Sequential mutation of a 77-residue minibinder against the RNA 2',3'-cyclic phosphodiesterase of a Bacillota bacterium

The target is RNA 2',3'-cyclic phosphodiesterase.

Target sequence: MRLFFALPLPSHVQAELATCQKIWSKTVTNVKWVKEENIHLTLKFLGEVSANQLKQVAAAARPALAGYHPFTIRVNRAGVFPHLQRAHILWVGLEDHNNMLTKLQRDLEKHLASLGFPYDTRSFTPHLTLGRLRQPTRIKLPVLPVDNLVIPVSNVVLYESILNPQGPVYRQLLRIELQ

Binder starting sequence, the first parent sequence: MKVIFEDIELNEEEKEDLEAVRDIAEYFYSDVVLRLRRENGIAQVEFEGIAKEPADGLGPVPNKLTPPLDEYDYLVN

Here is the predicted structure of the unmutated complex.
Amino acid sequence: MRLFFALPLPSHVQAELATCQKIWSKTVTNVKWVKEENIHLTLKFLGEVSANQLKQVAAAARPALAGYHPFTIRVNRAGVFPHLQRAHILWVGLEDHNNMLTKLQRDLEKHLASLGFPYDTRSFTPHLTLGRLRQPTRIKLPVLPVDNLVIPVSNVVLYESILNPQGPVYRQLLRIELQ
Amino acid sequence: MKVIFEDIELNEEEKEDLEAVRDIAEYFYSDVVLRLRRENGIAQVEFEGIAKEPADGLGPVPNKLTPPLDEYDYLVN
């Protein structure tokens, strides 16, 4: 099974982000927009995981999250990868007050590393991907049309990514509530 | 950059997705190797590369991740 940990977004947050996609679509063409229900914040890709390892993955993740109470993050900017002259990914960035989300993500990395899922040594850059461009496009950075979009962080989900010619389908396998 | 086609032929849209992967990878990485294969009707890519500069979200991509060719977000953490 192809697995990843992510923050799920409340449907009202996804709807606000879909409105952002619609506004941006008026000025940025040839974008493959992420489906509203698929917008999420990825914490860690696990890649291919056997059904036998699923219980161990869950058992490692629970202690990693046990020290965290619910908190909030806030959408604070628009961005692109790799850069404005040749944009391929449109995303929104997040304000991570006191690095709470980053600390949570690093603890998750550490606990999963003990199971043989390599620790990702790259720094964590929390973001929400809204669209992808096949053709490199020179763009002006779109104005972020959301004002004070606050995202509650109250649970972490282990997803299965089911590959499909119509696009990925995400299935929730496990939900861990923060206390 | 080296691109290896493992028993796969790309359609026109997939060729454009490959060019996007190459463009992003060449901007951030050197010594890039892309291995392409089709699994369950989906073109997938395995990436190797060395980040050109220290930067947030760049570096060795962990494990043999094989994302769909049209999902290139993994090049940045």
């Amino acid at each position: 099974m192809r697995l990843f940990f992510a923050l799920p977004l409340p449907s009202h947050v996804q709807a606000e982000l879909a409105t952002c996609q619609k506004i941006w679509s008026k000025t940025v063409t040839n974008v493959k927009w992420v489906k509203e229900e698929n917008i999420h914040l990825t914490l860690k890709f696990l890649g291919e995981v056997s059904a036998n390892q699923l219980k161990q993955v869950a058992a490692a993740a629970r202690p990693a999250l046990a020290g965290y109470h619910p908190f909030t993050i806030r959408v604070n900017r628009a961005g692109v990868f790799p850069h404005l002259q040749r944009a391929h990914i449109l995303w929104v960035g997040l304000e991570d007050h006191n690095n709470m989300l980053t600390k949570l993500q690093r603890d998750l990395e550490k606990h999963l590393a003990s199971l043989g899922f390599p620790y990702d040594t790259r720094s964590f850059t929390p973001h929400l991907t809204l669209g992808r461009l096949r053709q490199p496009t020179r763009i002006k950075l779109p104005v972020l049309p959301v004002d004070n979009l606050v995202i509650p962080v109250s649970n972490v989900v282990l997803y299965e990514s089911i590959l499909n010619p119509q696009g990925p389908v995400y299935r929730q396998l496990l939900r861990i509530e923060l206390q | 950059m080296k691109v290896i086609f493992e028993d796969i032929e790309l359609n026109e849209e997939e060729k454009e997705d490959l060019e996007a992967v190459r463009d992003i990878a060449e901007y951030f990485y050197s010594d890039v190797v892309l291995r392409l294969r089709r699994e369950n009707g989906i073109a997938q890519v395995e990436f190797e590369g060395i980040a050109k500069e220290p930067a947030d979200g760049l570096g060795p991509v962990p494990n043999k991740l094989t994302p769909p060719l049209d999902e290139y977000d993994y090049l940045v953490n």

All structures and effects below are computed, not measured; each effect rests on how a structure prediction model scores the interface.

Step 1. The mutations are Q44V/D73Q/N77L. In the binder, Q44 (strand 3) has no steady target contact. D73 (helix 2) hydrogen-bonds to target T129 and forms a salt bridge with R132, while the terminal N77 packs on D120 and bonds to the backbones of R122 and T125. It seems that Q44V/D73Q/N77L, when placed in the parent sequence, is predicted to be strongly unfavorable to binding, so the parent sequence stands. The pose changes: V44 packs on L163, but Q73 and L77 hold no steady contact. Neutral glutamine cannot pair with R132 as an acid does, which may contribute.

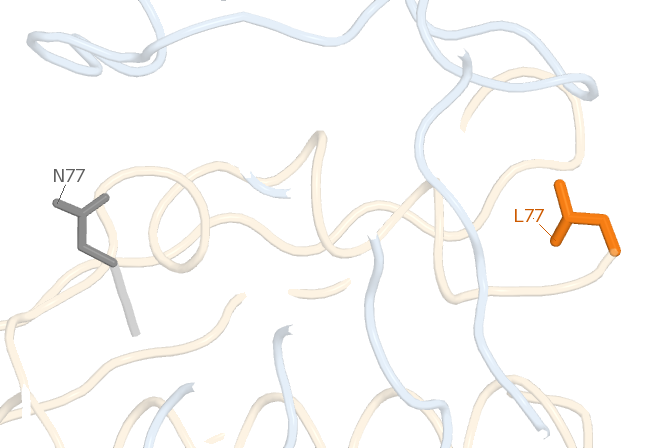
Close-up of N77L, with the old side chain in gray and the new one in orange; target residues would be blue, but none is close enough to be drawn. Throughout, dashed lines are the polar contacts of just the one model drawn; a bond that most other predictions lack is treated as absent in the text.

Step 2. The mutations are E13Y/Y27L, both in helix 1. E13 only grazes target R134, whereas Y27 packs on P82 and H83. The E13Y/Y27L substitution is predicted to reduce affinity for the target by a large margin, and the parent sequence is kept. The modelled complex is too uncertain for new contacts to be read. One plausible factor is the loss of the aromatic ring that Y27 lays against P82 and H83.

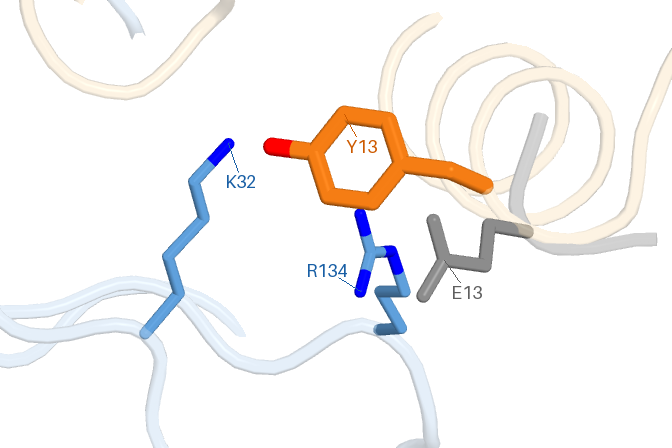
Close-up of E13Y laid onto the earlier design's pose, with target residues K32 and R134.

Step 3. The mutations are Q44P/N77H. Q44 again has no steady contact, and N77 makes the same contacts with D120, R122 and T125 as in step 1. Q44P/N77H is predicted to render the binder far less potent at binding the target; the parent sequence is unchanged. No reliable placement is predicted, so the contacts cannot apportion the loss between a proline within a strand and the replacement of N77.

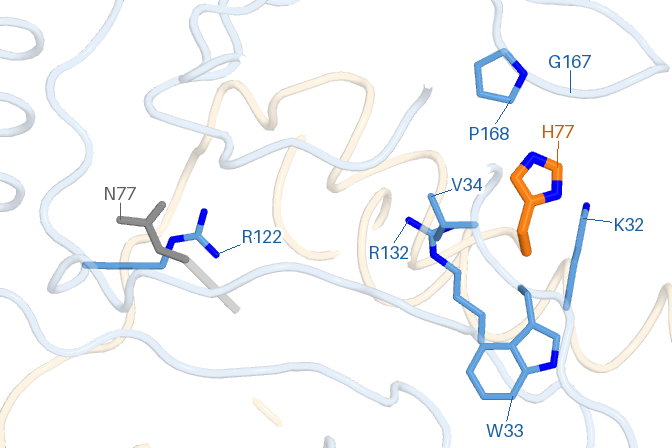
Close-up of N77H laid onto the earlier design's pose, with target residues K32, W33, V34, R122, R132, G167 and P168.

Step 4. The mutations are D17N/I24K in helix 1. D17 has no steady target contact; I24 packs on target P82. Variant D17N/I24K -> predicted affinity loss, and a large one, so the parent sequence remains. The model is again unsure of the complex. Placing a charged lysine where a greasy isoleucine meets proline is a likely cost, though D17N is not tested separately.

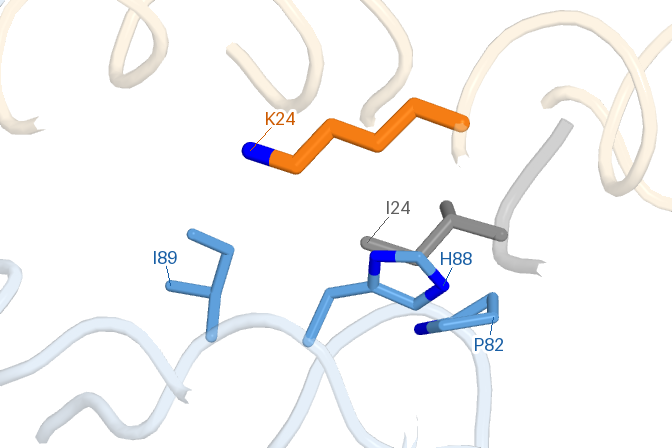
Close-up of I24K, with target residues P82, H88 and I89.

Step 5. The mutations are A20L/L58E. A20 (helix 1) packs on target H88, and L58, in a loop, has no steady contact. With A20L/L58E, the binder is predicted to bind the target much less tightly, and the parent sequence is retained. L20 packs on both H88 and P136, while E58 still touches nothing steadily. Elsewhere, E16 loses its packing on R134 and D73 its hydrogen bond to T129. The larger leucine may disturb the fit of helix 1, but the contacts do not separate the two mutations.

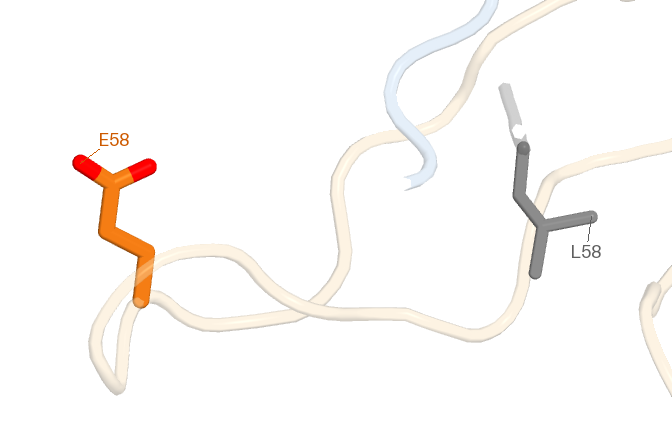
Close-up of L58E with the old binder laid onto the new pose; no target residue is close enough to be drawn.

Step 6. The mutations are L58M/P62S, at two loop positions without steady target contacts. It seems that L58M/P62S, when placed in the parent sequence, is predicted to be inconsequential for binding; the parent sequence is not replaced. M58 now packs on Y119 and T121, S62 remains free of contact, and binder Y29 gains a hydrogen bond to R122. These additions bring no predicted benefit, and the contacts do not show why.

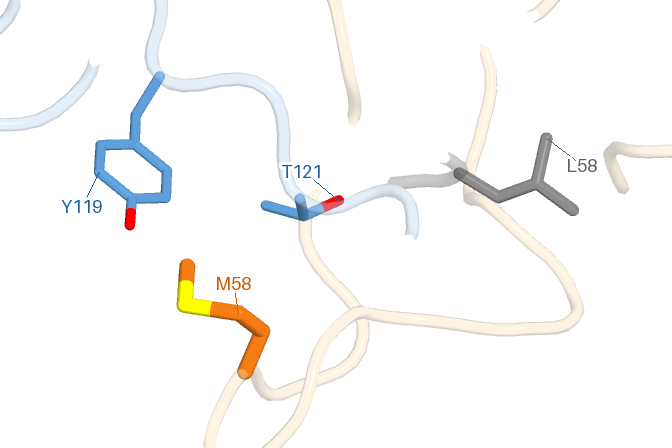
Close-up of L58M with the old binder laid onto the new pose, with target residues Y119 and T121.

Step 7. The mutations are Y27L/G57V. Y27 packs on target P82 and H83, and loop residue G57 has no steady contact. The Y27L/G57V substitution is predicted to reduce affinity for the target greatly, leaving the parent sequence in place. The new complex is not predicted with confidence. As in step 2, leucine lacks the tyrosine ring that faces P82 and H83, a possible reason for the loss, although G57V may also matter.

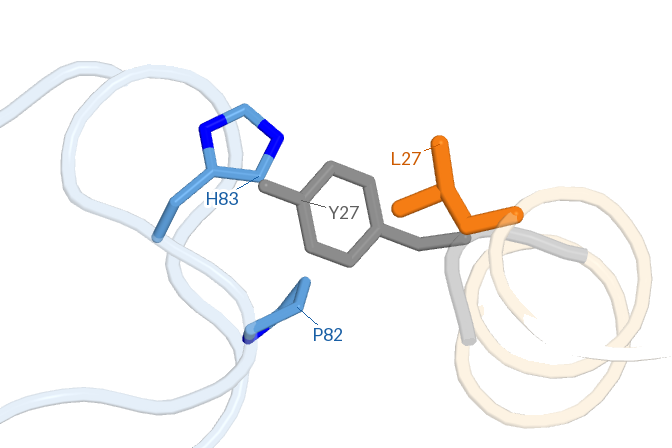
Close-up of Y27L laid onto the earlier design's pose, with target residues P82 and H83.

Step 8. The mutations are G57Q/L58P, neighbors in a loop that makes no steady target contact at either position. G57Q/L58P is predicted to render the binder less potent at binding the target, and the parent sequence is kept. Q57 stays clear of the target, P58 only grazes T121, and Y29 gains a hydrogen bond to R122. The listed contacts do not account for the loss; a proline may restrict the loop.

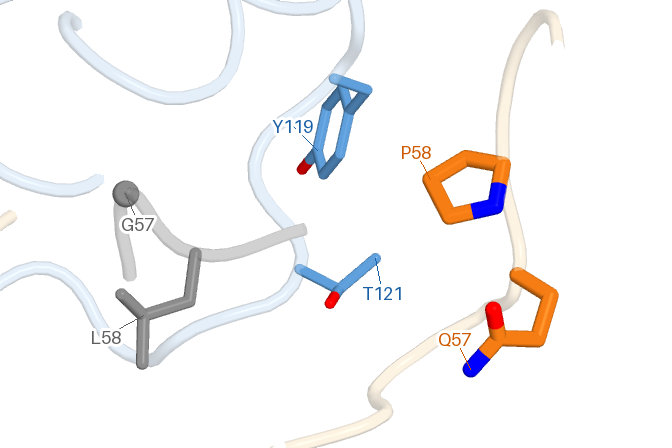
Close-up of G57Q/L58P with the old binder laid onto the new pose, with target residues Y119 and T121.

Step 9. The mutations are L58W/N77S. L58 has no steady contact, while N77 packs on D120 and bonds to the backbones of R122 and T125. Variant L58W/N77S -> predicted affinity loss, so the parent sequence stands. The pose shifts. W58 finds no steady contact, and S77 keeps only a hydrogen bond from its own backbone to R134. Y29 gains a hydrogen bond to R122, but E16 no longer packs on R134. The shorter serine side chain may be unable to replace the contacts of N77.

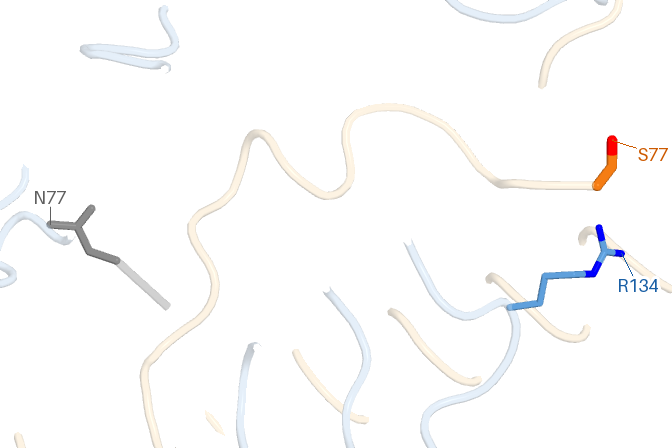
Close-up of N77S with the old binder laid onto the new pose, with target residue R134.

Step 10. The mutations are N63Q/P67I in strand 4. N63 has no steady contact, and P67 only grazes target R2. With N63Q/P67I, the binder is predicted to bind the target more tightly, and this variant becomes the parent sequence. Q63 packs on D120 and hydrogen-bonds to D120 and T121, including the T121 backbone. I67 packs on F45, and A51 now packs on T121. The longer polar side chain at 63 and the greasy one at 67 both suit their new neighbors, but their shares are not resolved.

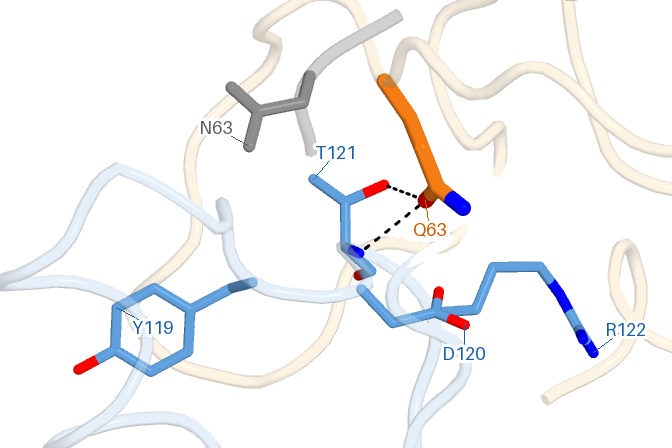
Close-up of N63Q with the old binder laid onto the new pose, with target residues Y119, D120, T121 and R122.

Step 11. The mutations are A51M/D70G, both in loops. A51 packs on target T121; D70 grazes R132. It seems that A51M/D70G, when placed in the parent sequence, is predicted to be inconsequential for binding, and the step 10 sequence remains the parent. M51 packs on R122 instead, and G70 still grazes R132. Y29 and the backbone of L75 gain hydrogen bonds to R122, and V61 packs on T121, but F28 loses its packing on F81 and R122, and Q63 its packing on D120. Gains and losses may offset each other.

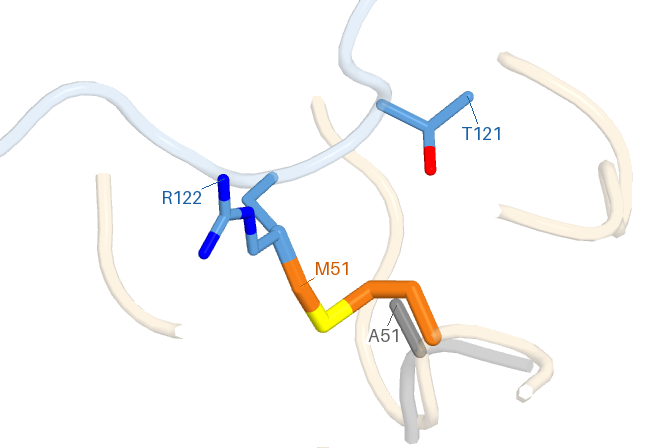
Close-up of A51M, with target residues T121 and R122.

Step 12. The mutations are F28V/E71K/Y74N. F28 (helix 1) packs on target F81, P82 and R122; E71 forms a salt bridge with R2 and a hydrogen bond to S161; Y74 (helix 2) packs on T42 and F45. The F28V/E71K/Y74N substitution is predicted to reduce affinity for the target by a large margin, so the parent sequence is unchanged. V28 makes no steady contact, K71 packs on P168, and N74 keeps F45 while its backbone bonds to R122. Two aromatic rings are gone and a lysine replaces the acid that paired with R2, which plausibly explains much of the loss without ranking the three.

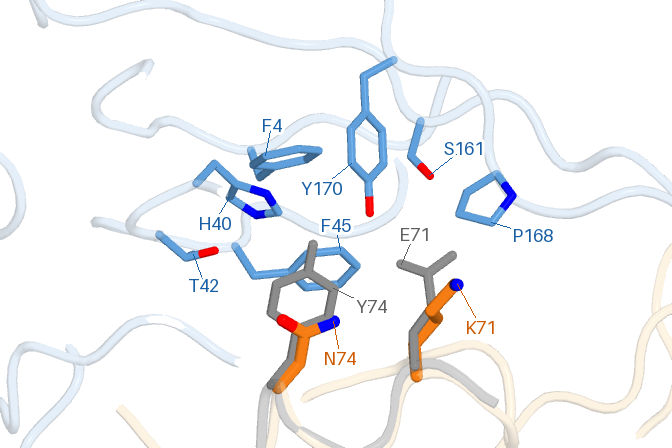
Close-up of E71K/Y74N, with target residues F4, H40, T42, F45, S161, P168 and Y170.

Step 13. The mutations are L58K/D70S. In this parent sequence L58 packs on target Y119 and T121, and D70 grazes R132. L58K/D70S is predicted to render the binder neither more nor less potent at binding the target; the parent sequence is kept. K58 has no steady contact, and S70 grazes R132 and L163. New contacts of Y29, L75 and N77 with R122 accompany the loss of F28 packing on R122 and of the D73 hydrogen bond to T129, a possible balance.

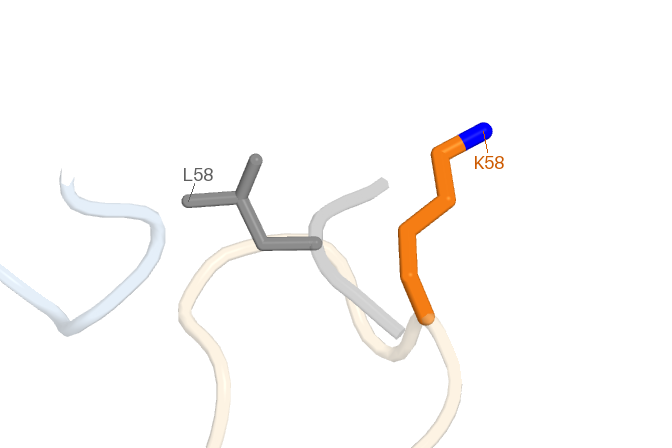
Close-up of L58K with the old binder laid onto the new pose; no target residue is close enough to be drawn.

Step 14. The mutations are L65K/P68A in strand 4. L65 has no steady contact, and P68 packs on target R2. Variant L65K/P68A -> predicted affinity gain, and it becomes the new parent sequence. K65 forms a salt bridge with D120, whereas A68 only grazes R2. N77 gains packing on T125 and a hydrogen bond to its backbone, and E71 loses its bond to S161. The new charge pair is the likelier source of the gain, though P68A is not isolated.

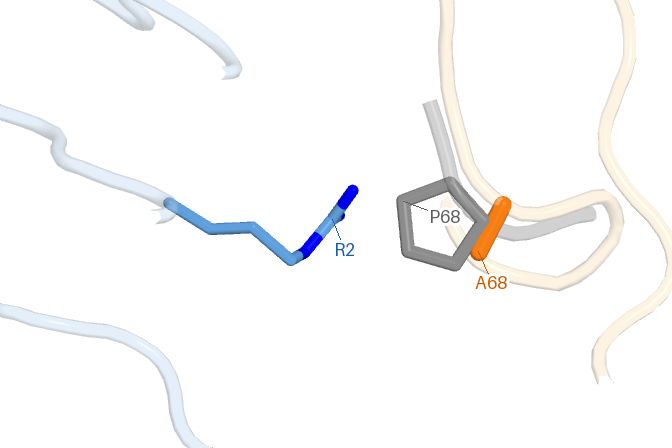
Close-up of P68A, with target residue R2.

Step 15. The mutations are T66I/L75M/V76W. T66 grazes target F45, L75 grazes R122, and V76 (helix 2) packs on F81 while its backbone bonds to R122. With T66I/L75M/V76W, the binder is predicted to bind the target less tightly, and the step 14 sequence remains the parent. I66 still grazes F45, M75 touches nothing steadily, and W76 only brushes F81, I89 and R122. N77 loses T125, despite new hydrogen bonds from E71 to S161 and from Y74 to H40 and Y170. Tryptophan may be too bulky at 76.

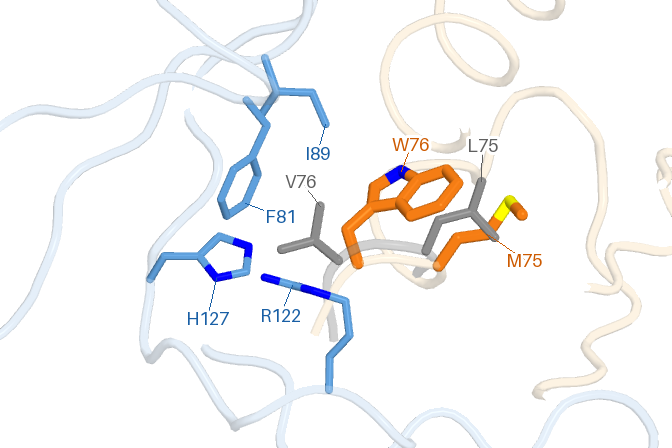
Close-up of L75M/V76W, with target residues F81, I89, R122 and H127.

Step 16. The mutations are P60G/V61K/D70P, all in loops. P60 has no steady contact, V61 grazes target T121, and D70 grazes R132. It seems that P60G/V61K/D70P, when placed in the parent sequence, is predicted to be favorable to binding, and it becomes the parent sequence. The three positions touch the target no more than before. A51 gains packing on R122, the P54 backbone a hydrogen bond to S123, and E71 packing on L163, while E13 and E16 lose contacts with R134. The direct contacts do not explain the gain.

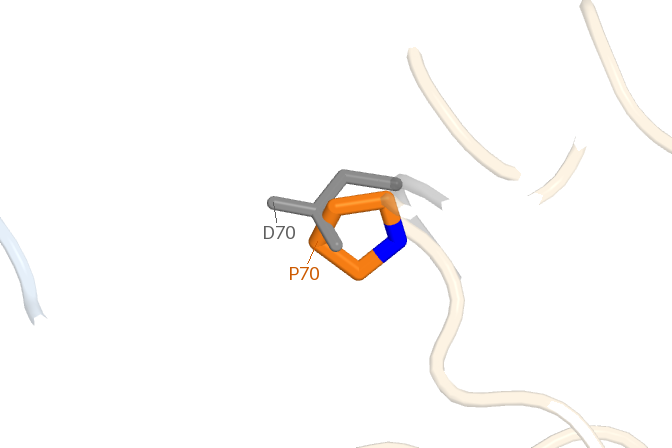
Close-up of D70P; no target residue is close enough to be drawn.

Step 17. The mutations are E16A/D23N/N77Y. E16 grazes target R134 and Q135; D23 packs on R86 and H88, with a salt bridge to R86 and a hydrogen bond to H88; N77 packs on F124 and T125 and bonds to the T125 backbone. The E16A/D23N/N77Y substitution is predicted to reduce affinity for the target, so the parent sequence stands. A16 packs on R134, N23 keeps only H88, and Y77 moves to T42, L43, K44 and F45. E13 and D17 gain salt bridges with R134, but contacts of E19, A51 and P54 disappear. The lost charge pair with R86 is a likely contributor.

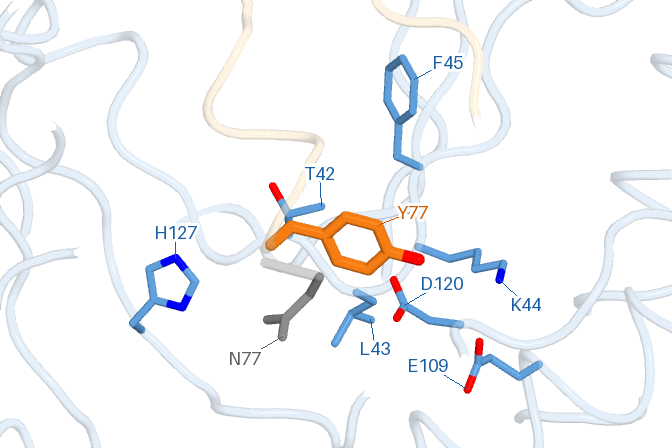
Close-up of N77Y, with target residues T42, L43, K44, F45, E109, D120 and H127.

Step 18. The mutations are Y27K/Y29V. Y27 packs on target P82 and H83, and Y29 packs on R122. Y27K/Y29V is predicted to render the binder less potent at binding the target, and the parent sequence is retained. K27 keeps P82 but loses H83, and V29 only grazes R122. I24 moves from P82 to I89, and F28 loses P82 and R122. Replacing two aromatic side chains probably weakens this packing, though their shares are unknown.

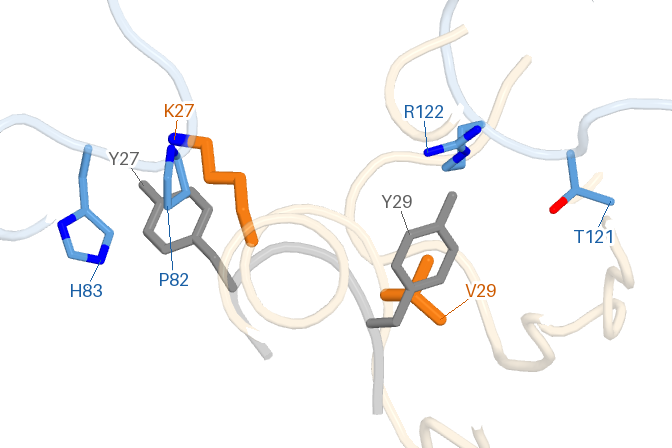
Close-up of Y27K/Y29V, with target residues P82, H83, T121 and R122.

The best design is the parent sequence established in step 16, carrying N63Q/P67I, L65K/P68A and P60G/V61K/D70P. Its predicted affinity is far better than that of the starting sequence.

Final binder sequence: MKVIFEDIELNEEEKEDLEAVRDIAEYFYSDVVLRLRRENGIAQVEFEGIAKEPADGLGGKPQKKTIALPEYDYLVN

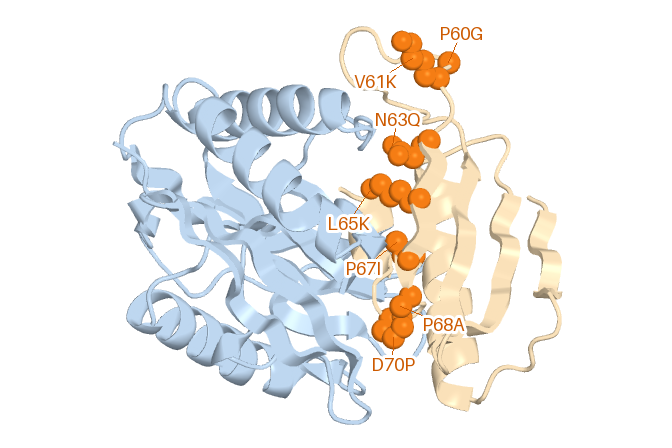
The whole final complex, with the target in pale blue, the binder in pale orange and the side chains that differ from the start as orange spheres.

For this target, the predictions favor a binder whose helix 1 sets I24, Y27 and F28 against P82 and its neighbors, with D23 paired to R86. Position 27 seems to need an aromatic side chain: leucine and lysine both accompany losses. A lysine at 24 is best avoided, and A20 is safer left small. In strand 4, a polar Q63 near D120 and T121, a positive K65 facing D120 and a greasy I67 on F45 all belong to improved designs. Toward the C-terminus, acids at 71 and 73 suit R2 and R132, Y74 packs on T42 and F45, and V76 is preferable to tryptophan. N77 merits keeping, since leucine, histidine, serine and tyrosine all appear in weaker variants, always with other mutations. Loop positions 58 and 70 are more forgiving: methionine or lysine at 58 and glycine or serine at 70 occur in neutral variants, although proline, tryptophan and glutamate at 58 accompany losses. Because every step combines mutations, these preferences remain provisional.